# Designing a minibinder for a Lactobacillus helix-turn-helix protein

The surface this binder covers is mostly helical, with a short loop alongside, and mixes aromatic and aliphatic side chains with polar ones. It belongs to a helix-turn-helix domain-containing protein from Lactobacillus. All the complexes here are computer models, and all the binding outcomes are predictions drawn from them, not measurements.

Target sequence: MIYGDINYLFLDHMYKHFILPLIMYDKKHNSHLVQTLSMFFSNNFSYTQTSKLLFIHINTLRARLKKIEELINVDFKNTDSLMNLYIAMRAFQSEKLINKN

Starting binder sequence: DDEDEFDEDDDEFEDEDEDGEIDEETVKKLVKTVINYVRKLGKANGLSSEVIKKLIKIVRKAASNKRGYTLRELLQALVEVLLEIMELMEELAA

Computed backbone of the complex, before any changes:
């Protein structure tokens, strides 16, 4: 996948705005917010399945998801936020974006 | 590794947000968001209004006949369409 300056800047912005703050928080606090977000999205936003797959209590999951919302100023009930987060996660998981760094 | 000693959970939020099929209003909101990105990126890439309208038709087609999709499946489909359209923009702008 090859992107010119405009499209690359768009994807880089999405990554830096929504994912990078979570990565930095996880490194500083030895936490698992990025893993938690990825699992939540992969499991159809199911609190029950996500907490089971992460082997944590549902209240711990709620606290992590709330922290994510605060750190990147999103609301998981807002469909625009979910779309933007999905784009950012796909940009983060893309080998082309990872390899350019 | 936080252990909550709180054994009684509030379960209500878990069941209703994840299992339902998406409604038409949610589909409309998500399609609108993707179309807005296609317009903005298309203009920034120097594409004509005519080309951008054709790209928007691709998004609308991808969103049609999504009965039975979960929210995750629709998001995945629409984001993949957006990424493919962005690749097309690179070729069309070249």
């Amino acid at each position: 996948m090859i992107y010119g300056d405009i499209n690359y800047l768009f994807l880089d912005h999405m990554y830096k705005h929504f994912i990078l703050p979570l990565i930095m928080y996880d490194k500083k606090h030895n936490s698992h917010l990025v893993q938690t977000l990825s699992m939540f999205f992969s499991n159809n936003f199911s609190y029950t399945q996500t907490s089971k797959l992460l082997f944590i209590h549902i209240n711990t999951l709620r606290a992590r998801l709330k922290k994510i919302e605060e750190l990147i100023n999103v609301d998981f009930k807002n469909t625009d936020s979910l779309m933007n987060l999905y784009i950012a996660m796909r940009a983060f998981q893309s080998e082309k974006l990872i390899n350019k760094n | 590794d936080d252990e909550d000693e709180f054994d009684e959970d509030d379960d209500e939020f878990e069941d209703e947000d994840e299992d339902g099929e998406i409604d038409e209003e949610t589909v409309k909101k998500l399609v609108k968001t993707v179309i807005n990105y296609v317009r903005k990126l298309g203009k920034a890439n120097g594409l004509s209004s005519e080309v951008i309208k054709k790209l928007i038709k691709i998004v609308r087609k991808a969103a049609s006949n999504k009965r039975g999709y979960t929210l995750r499946e629709l998001l995945q489909a629409l984001v993949e369409v957006l990424l493919e359209i962005m690749e097309l923009m690179e070729e069309l702008a070249a």

The 94-residue binder meets the target mainly through its first and third helices. Mutations always refer to the binder. A script applies them to the parent sequence, meaning the best design so far.

## Design 1

Binder Leu41, in the first helix, rests against target Phe10, while loop residue Asp4 has no lasting contact. What do p.Asp4Gln and p.Leu41Tyr do?

Result: Predicted affinity decreases. Tyr41 reaches target Ile6 as well as Phe10, and Gln4 stays free, but binder Arg72 loses target Phe41 and binder Met86 loses target Leu11. The larger ring may disturb packing elsewhere.

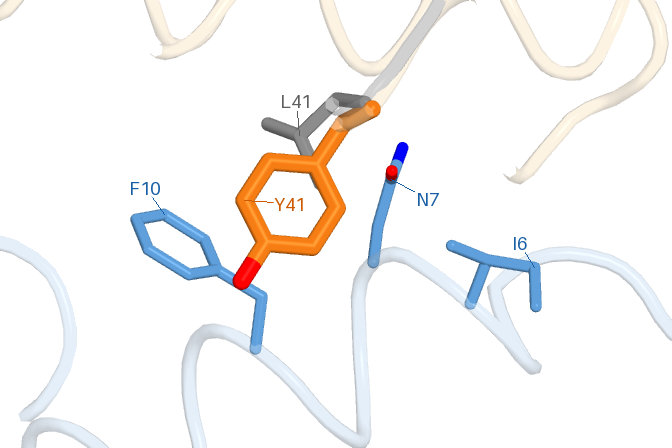
p.Leu41Tyr, with the old side chain in gray, the new one in orange and target Ile6, Asn7 and Phe10 in blue. The close-ups each come from a single predicted structure, whose polar contacts are dashed; the discussion ignores those that don't recur across predictions.

## Design 2

In the binder's third helix, Leu75 nestles among target Phe45, Leu82, Met83 and Tyr86. Binder Met86 touches target Tyr3, Asn7, Phe10 and Leu11. How does the design fare with p.Leu75Tyr and p.Met86Gln?

Result: Predicted affinity decreases sharply, and the binder cannot be placed reliably. Crowding by tyrosine or the polarity of glutamine could each upset these largely hydrophobic sites.

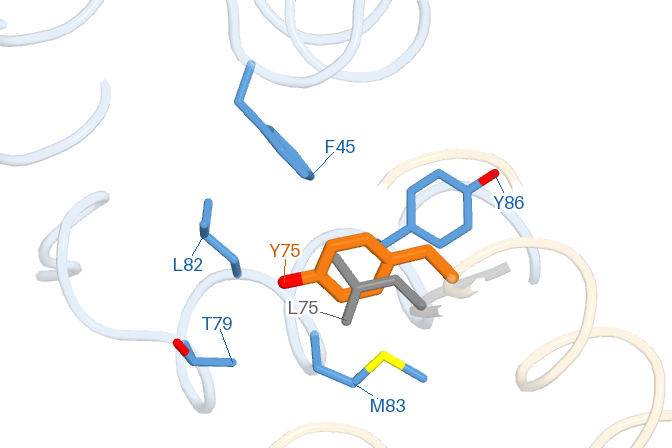
p.Leu75Tyr among target Phe45, Leu82, Met83 and Tyr86.

## Design 3

Along the binder's first helix, Tyr37 lies against target Phe10 and Ile87 and hydrogen-bonds to Asn84, while Ala44 grazes target Ile6. What follows from p.Tyr37Phe and p.Ala44His?

Result: There is a decrease in predicted affinity. His44 meets Ile6, and Phe37 keeps the ring contacts without the hydrogen bond. Binder Thr33, Thr70 and Leu71 also lose packing, so the missing hydroxyl may be only part of the cause.

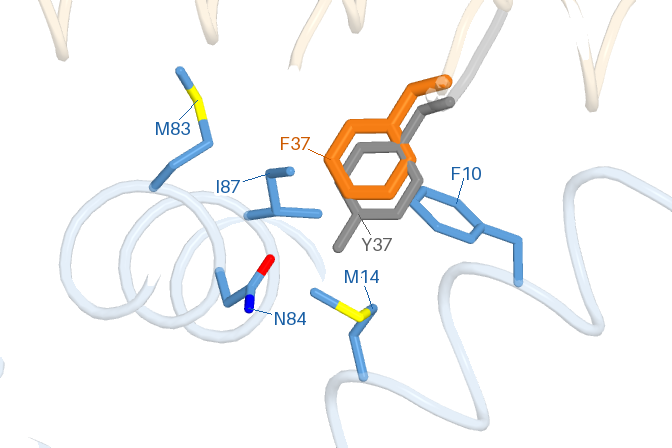
p.Tyr37Phe near target Phe10, Asn84 and Ile87.

## Design 4

Binder Glu80, in the third helix, forms a salt bridge with target Arg90, and binder Leu41 touches target Phe10. What happens with p.Leu41Phe and p.Glu80Pro?

Result: Predicted affinity decreases steeply, and the binder settles in a different position. Phe41 still meets Phe10, while Pro80 touches Arg90 without a salt bridge. Proline lacks the amide hydrogen a helix needs, making it a plausible culprit.

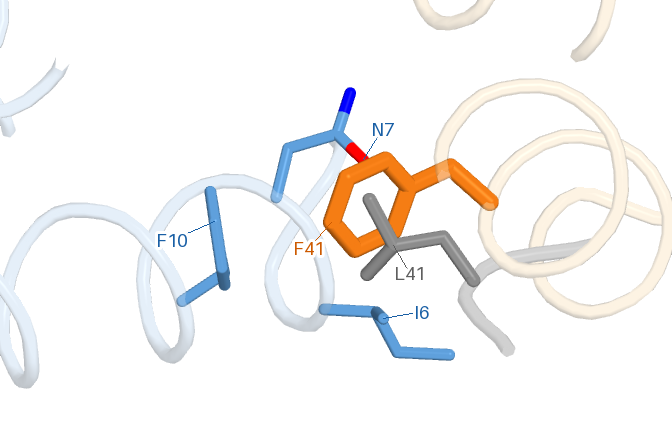
p.Leu41Phe beside target Ile6, Asn7 and Phe10.

## Design 5

In the first helix, binder Lys29 only brushes target Thr79 and Asp80, and binder Leu30 sits against target Thr79 and Met83. What is the effect of p.Lys29Gln and p.Leu30Phe?

Result: Predicted affinity increases, and this becomes the parent sequence. Gln29 touches and hydrogen-bonds to Thr79, while Phe30 extends the hydrophobic contact to target Leu82. Either or both may account for the gain.

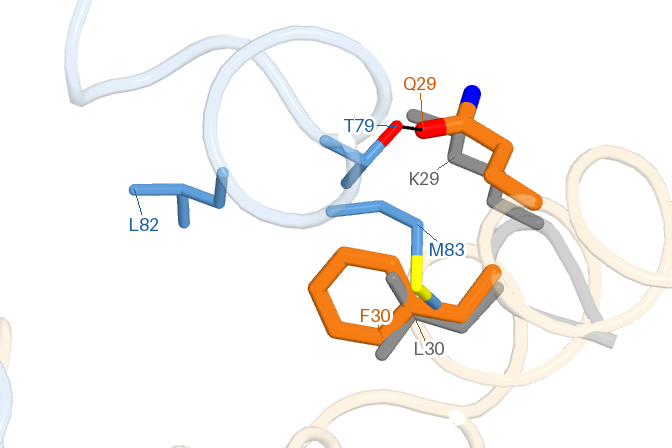
p.Lys29Gln and p.Leu30Phe beside target Thr79, Leu82 and Met83.

## Design 6

Binder Arg72, early in the third helix, contacts target Phe41, Ser42 and Asn44, with a backbone hydrogen bond to Asn44. Farther along, binder Leu83 touches target Arg90. How do p.Arg72Met and p.Leu83Tyr compare?

Result: A large decrease in predicted affinity accompanies a repositioned binder. Met72 contacts target Ser42 and Tyr86 but leaves Asn44, and Tyr83 only skims target Arg90 and Ser94. Losing the hold on Asn44 may contribute.

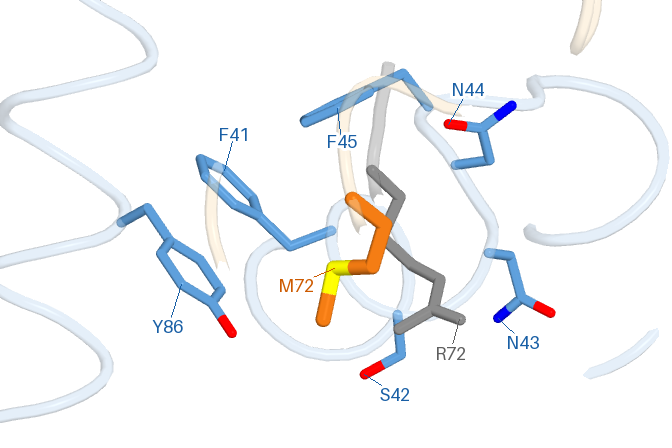
p.Arg72Met near target Phe41, Ser42, Asn44 and Tyr86.

## Design 7

Binder Leu75 fills the space between target Phe45, Leu82, Met83 and Tyr86, and the binder's own Leu82 meets target Ile87. Where do p.Leu75Phe and p.Leu82Ile lead?

Result: Predicted affinity decreases greatly, with no dependable model of the complex. Both aromatic replacements at 75 now share this outcome, suggesting a space sized for leucine, although neither is tested alone.

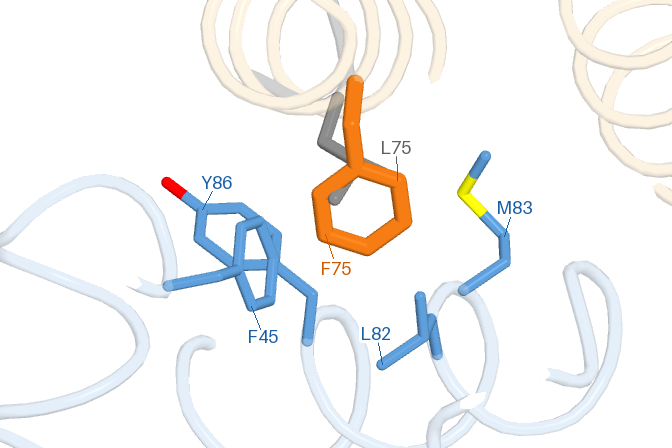
p.Leu75Phe among target Phe45, Leu82, Met83 and Tyr86.

## Design 8

Binder Tyr37 contacts target Phe10, Asn84 and Ile87, while binder Arg72 lies along target Phe41, Ser42 and Asn44. What comes of p.Tyr37Asn and p.Arg72Lys?

Result: Predicted affinity decreases. Lys72 keeps Ser42 and Asn44, including the backbone bond, but Asn37 hardly reaches Phe10 and Ile87. Binder Gln29 also loses its hydrogen bond to target Thr79. The looser fit of the first helix may be responsible in this parent sequence.

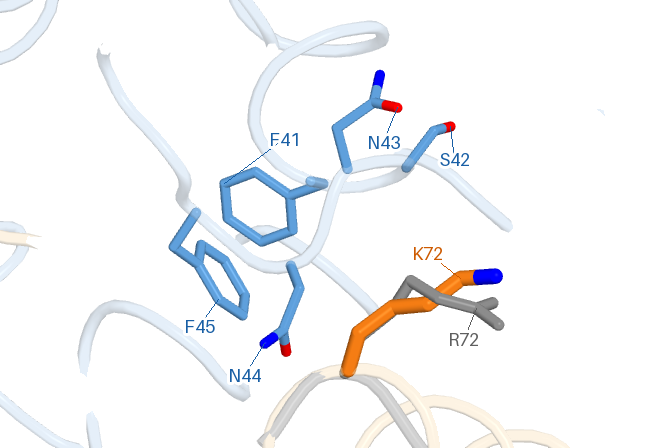
p.Arg72Lys beside target Phe41, Ser42 and Asn44.

## Design 9

Binder Leu41 and Met86 both touch target Phe10. Met86 also meets target Leu11 and Asn7, making a backbone hydrogen bond with the latter. What do p.Leu41Ile and p.Met86Gln bring?

Result: The decrease in predicted affinity is large, and the binder's placement is uncertain. As in design 2, a polar amide may suit Phe10 and Leu11 poorly, though the branched isoleucine could contribute.

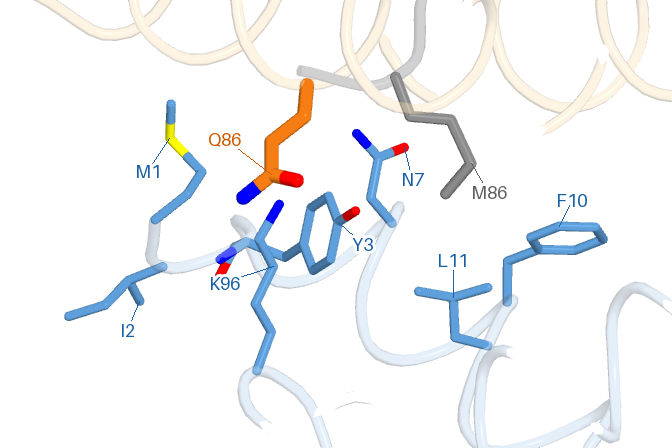
p.Met86Gln laid onto the parent's pose, near target Asn7, Phe10 and Leu11.

## Design 10

Binder Tyr37 and Leu82 meet target Ile87 from different helices, with Tyr37 also contacting target Phe10 and Asn84. How does the complex respond to p.Tyr37His and p.Leu82Pro?

Result: Predicted affinity decreases sharply, and no trustworthy arrangement emerges. Proline probably distorts the third helix, which obscures any effect of histidine.

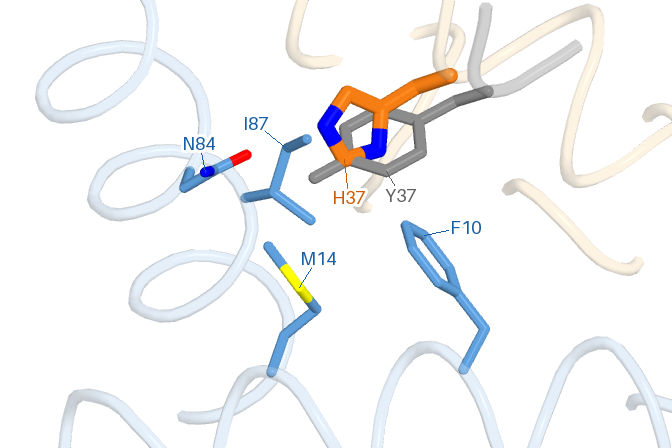
p.Tyr37His laid onto the parent's pose, near target Phe10, Asn84 and Ile87.

## Design 11

Binder Leu71 begins the third helix against target Phe45, whereas loop residue Glu18 has no persistent partner. What changes with p.Glu18Gln and p.Leu71Glu?

Result: Predicted affinity decreases. Gln18 remains free, Glu71 only grazes target Phe45 and Leu82, and binder Arg72 loses its backbone bond to target Asn44. A carboxylate is probably a poor neighbor for this hydrophobic patch.

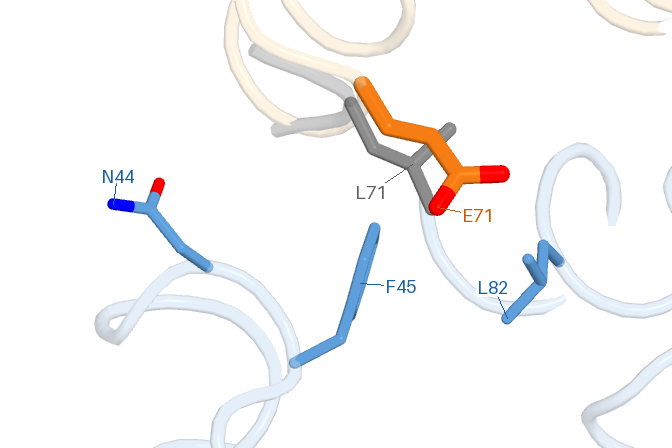
p.Leu71Glu near target Asn44, Phe45 and Leu82.

## Design 12

Binder Phe30 covers target Thr79, Leu82 and Met83, and binder Met86 lies against target Asn7, Phe10 and Leu11. What do p.Phe30Leu and p.Met86Arg produce?

Result: This design shows a steep decrease in predicted affinity. Leu30 gives up Leu82, while Arg86 loses Phe10 and the backbone bond to Asn7. Since the starting binder accommodates Leu30, the charge at 86 seems the likelier main cause.

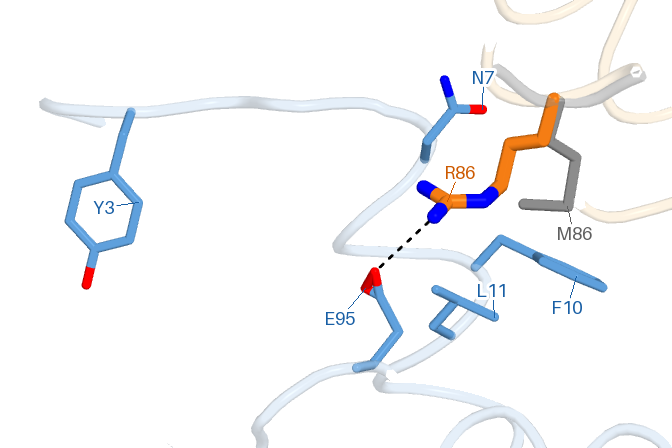
p.Met86Arg near target Asn7, Phe10 and Leu11.

## Design 13

Binder Asn45, late in the first helix, touches target Ile6 and hydrogen-bonds to Asn7. In the third helix, binder Gln76 leans on target Tyr86. What is the outcome of p.Asn45Tyr and p.Gln76Asp?

Result: Predicted affinity increases, making this the new parent sequence. Tyr45 preserves the hydrogen bond and lies against both Ile6 and Asn7, while Asp76 adds a hydrogen bond to Tyr86. Both pair close packing with polar bonding, and their contributions cannot be separated.

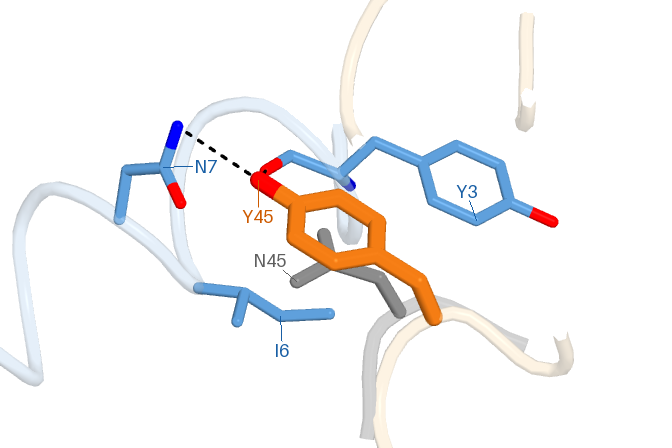
p.Asn45Tyr beside target Tyr3, Ile6 and Asn7.

## Design 14

Binder Arg72 now contacts target Ser42 and Asn44, and loop residue Asp10 has no regular contact. What happens with p.Asp10Glu and p.Arg72Lys?

Result: Predicted affinity is essentially unchanged, so the parent sequence stays. Glu10 is unengaged, and Lys72 retains the contacts and the backbone bond to Asn44. Either long, basic side chain appears to serve here.

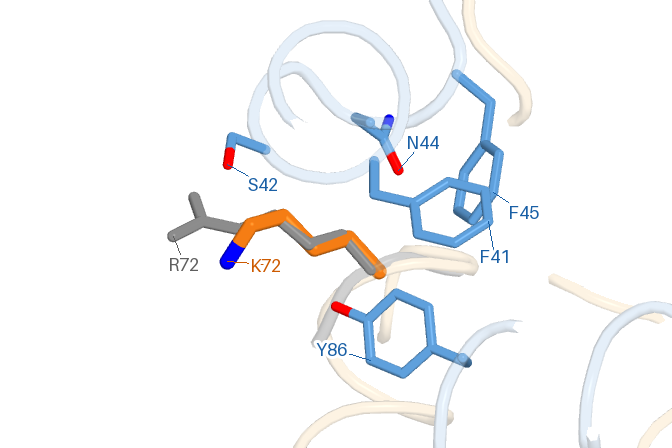
p.Arg72Lys beside target Ser42, Asn44 and Phe45.

## Design 15

Binder Val79, midway along the third helix, touches target Tyr86, Ile87 and Arg90. Loop residue Glu12 makes no stable contact. How do p.Glu12Trp and p.Val79Thr fare?

Result: Predicted affinity holds about level, and neither mutation is kept. Trp12 finds target Lys77, while Thr79 keeps Ile87 and Arg90 but loses Tyr86. Threonine's valine-like shape may suffice, or the gain and loss may cancel.

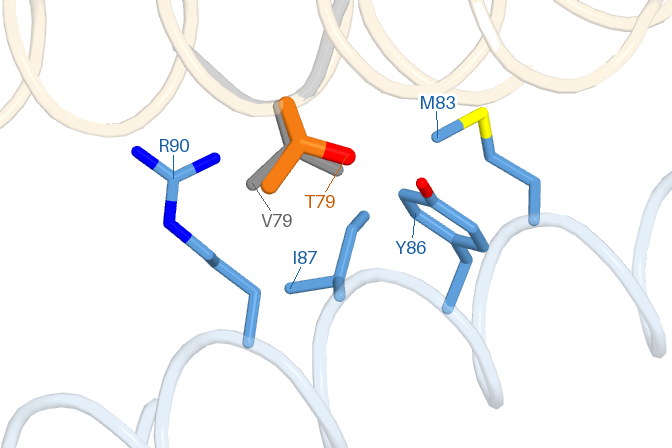
p.Val79Thr near target Tyr86, Ile87 and Arg90.

## Design 16

Binder Tyr37 contacts target Phe10, Asn84 and Ile87, and binder Thr70, just before the third helix, touches target Asn44. What do p.Tyr37Asn and p.Thr70Ser do together?

Result: Predicted affinity scarcely moves, leaving the parent sequence in place. Asn37 touches Phe10 and, unlike in design 8, hydrogen-bonds to Asn84. Ser70 bonds to Asn44, and binder Asp76 gains a salt bridge with target Arg90. These polar contacts may offset the missing ring.

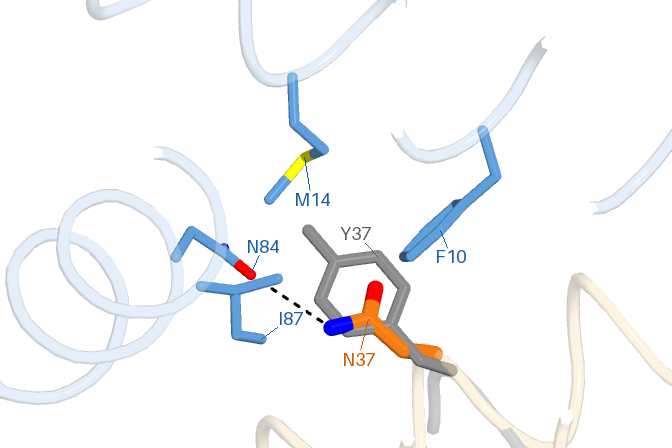
p.Tyr37Asn near target Phe10, Asn84 and Ile87.

## Design 17

Binder Phe6, in a loop, lies against target His57 and Asn59, while binder Leu71 meets target Phe45. What follows from p.Phe6Trp and p.Leu71Asp?

Result: Predicted affinity decreases greatly as the binder moves on the target. Trp6 keeps only His57, Asp71 loses touch with the target, and binder Gln29 and Phe30 lose contacts too. As in design 11, an acid facing Phe45 is a likely cause.

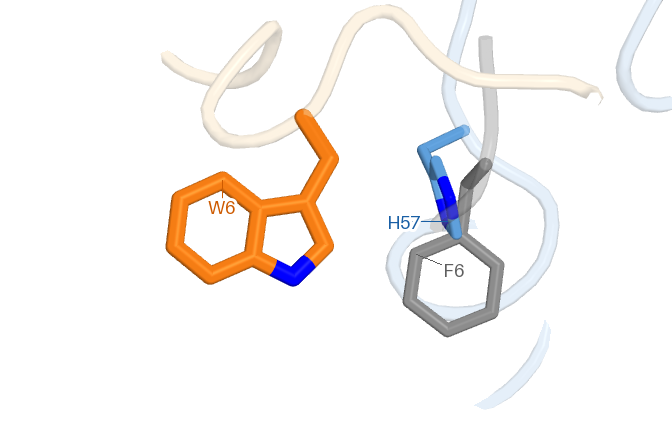
p.Phe6Trp near target His57, with the old binder laid onto the new pose.

## Design 18

Binder Asp19, in a loop, brushes target Asn44. Binder Glu90, late in the third helix, now only skims target Tyr3, Gly4 and Asn7. What is the effect of p.Asp19Glu and p.Glu90Tyr?

Result: Predicted affinity stays about the same, and the parent sequence is retained. Glu19 has no lasting contact, while Tyr90 settles against Tyr3 and Gly4. The contacts do not explain why the added packing brings no gain.

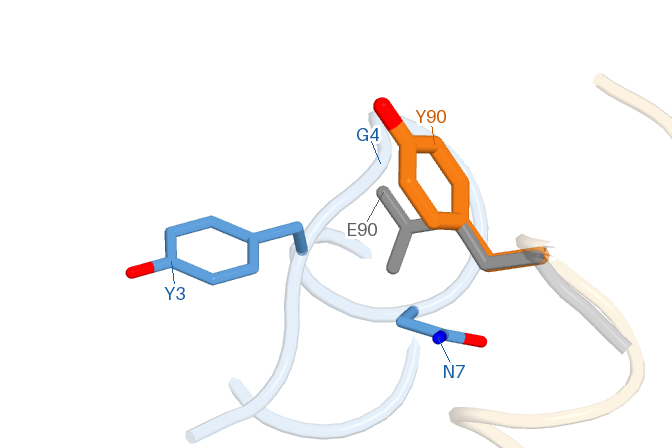
p.Glu90Tyr beside target Tyr3, Gly4 and Asn7.

## What the target wants

The best design is design 13, which carries p.Lys29Gln, p.Leu30Phe, p.Asn45Tyr and p.Gln76Asp. Its predicted affinity exceeds that of the starting binder, and its interface is modeled with confidence.

Final binder sequence: DDEDEFDEDDDEFEDEDEDGEIDEETVKQFVKTVINYVRKLGKAYGLSSEVIKKLIKIVRKAASNKRGYTLRELLDALVEVLLEIMELMEELAA

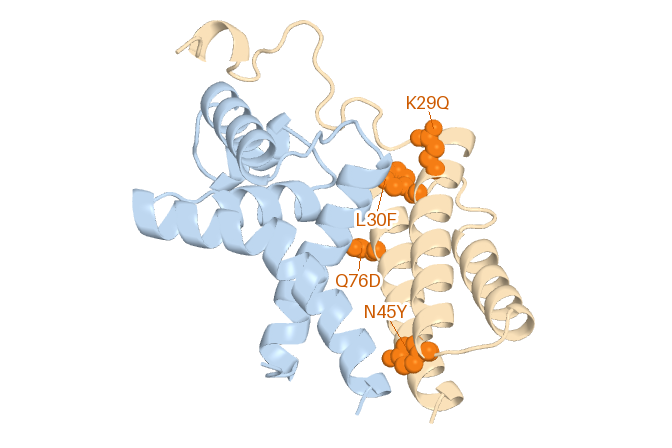
The whole final complex, with the target in pale blue, the binder in pale orange and the side chains that differ from the start as orange spheres.

Because the mutations come in pairs, preferences at single positions remain inferences. The predictions favor a closely fitted hydrophobic core: binder Leu71 and Leu75 against target Phe45, binder Phe30 over target Leu82 and Met83, binder Leu82 against target Ile87, and binder Leu41 and Met86 around target Phe10.

Around that core, they favor side chains that both pack and hydrogen-bond: binder Gln29 with target Thr79, Tyr45 with target Asn7, Asp76 with target Tyr86, and Tyr37 with target Asn84. Asparagine can stand in at 37 in some settings. Arginine or lysine suits binder position 72 beside target Asn44, and binder Glu80 supplies a salt bridge to target Arg90.

The predictions argue against aromatic rings at binder positions 41 and 75, acids at 71, polar or charged side chains at 86, and proline within the third helix.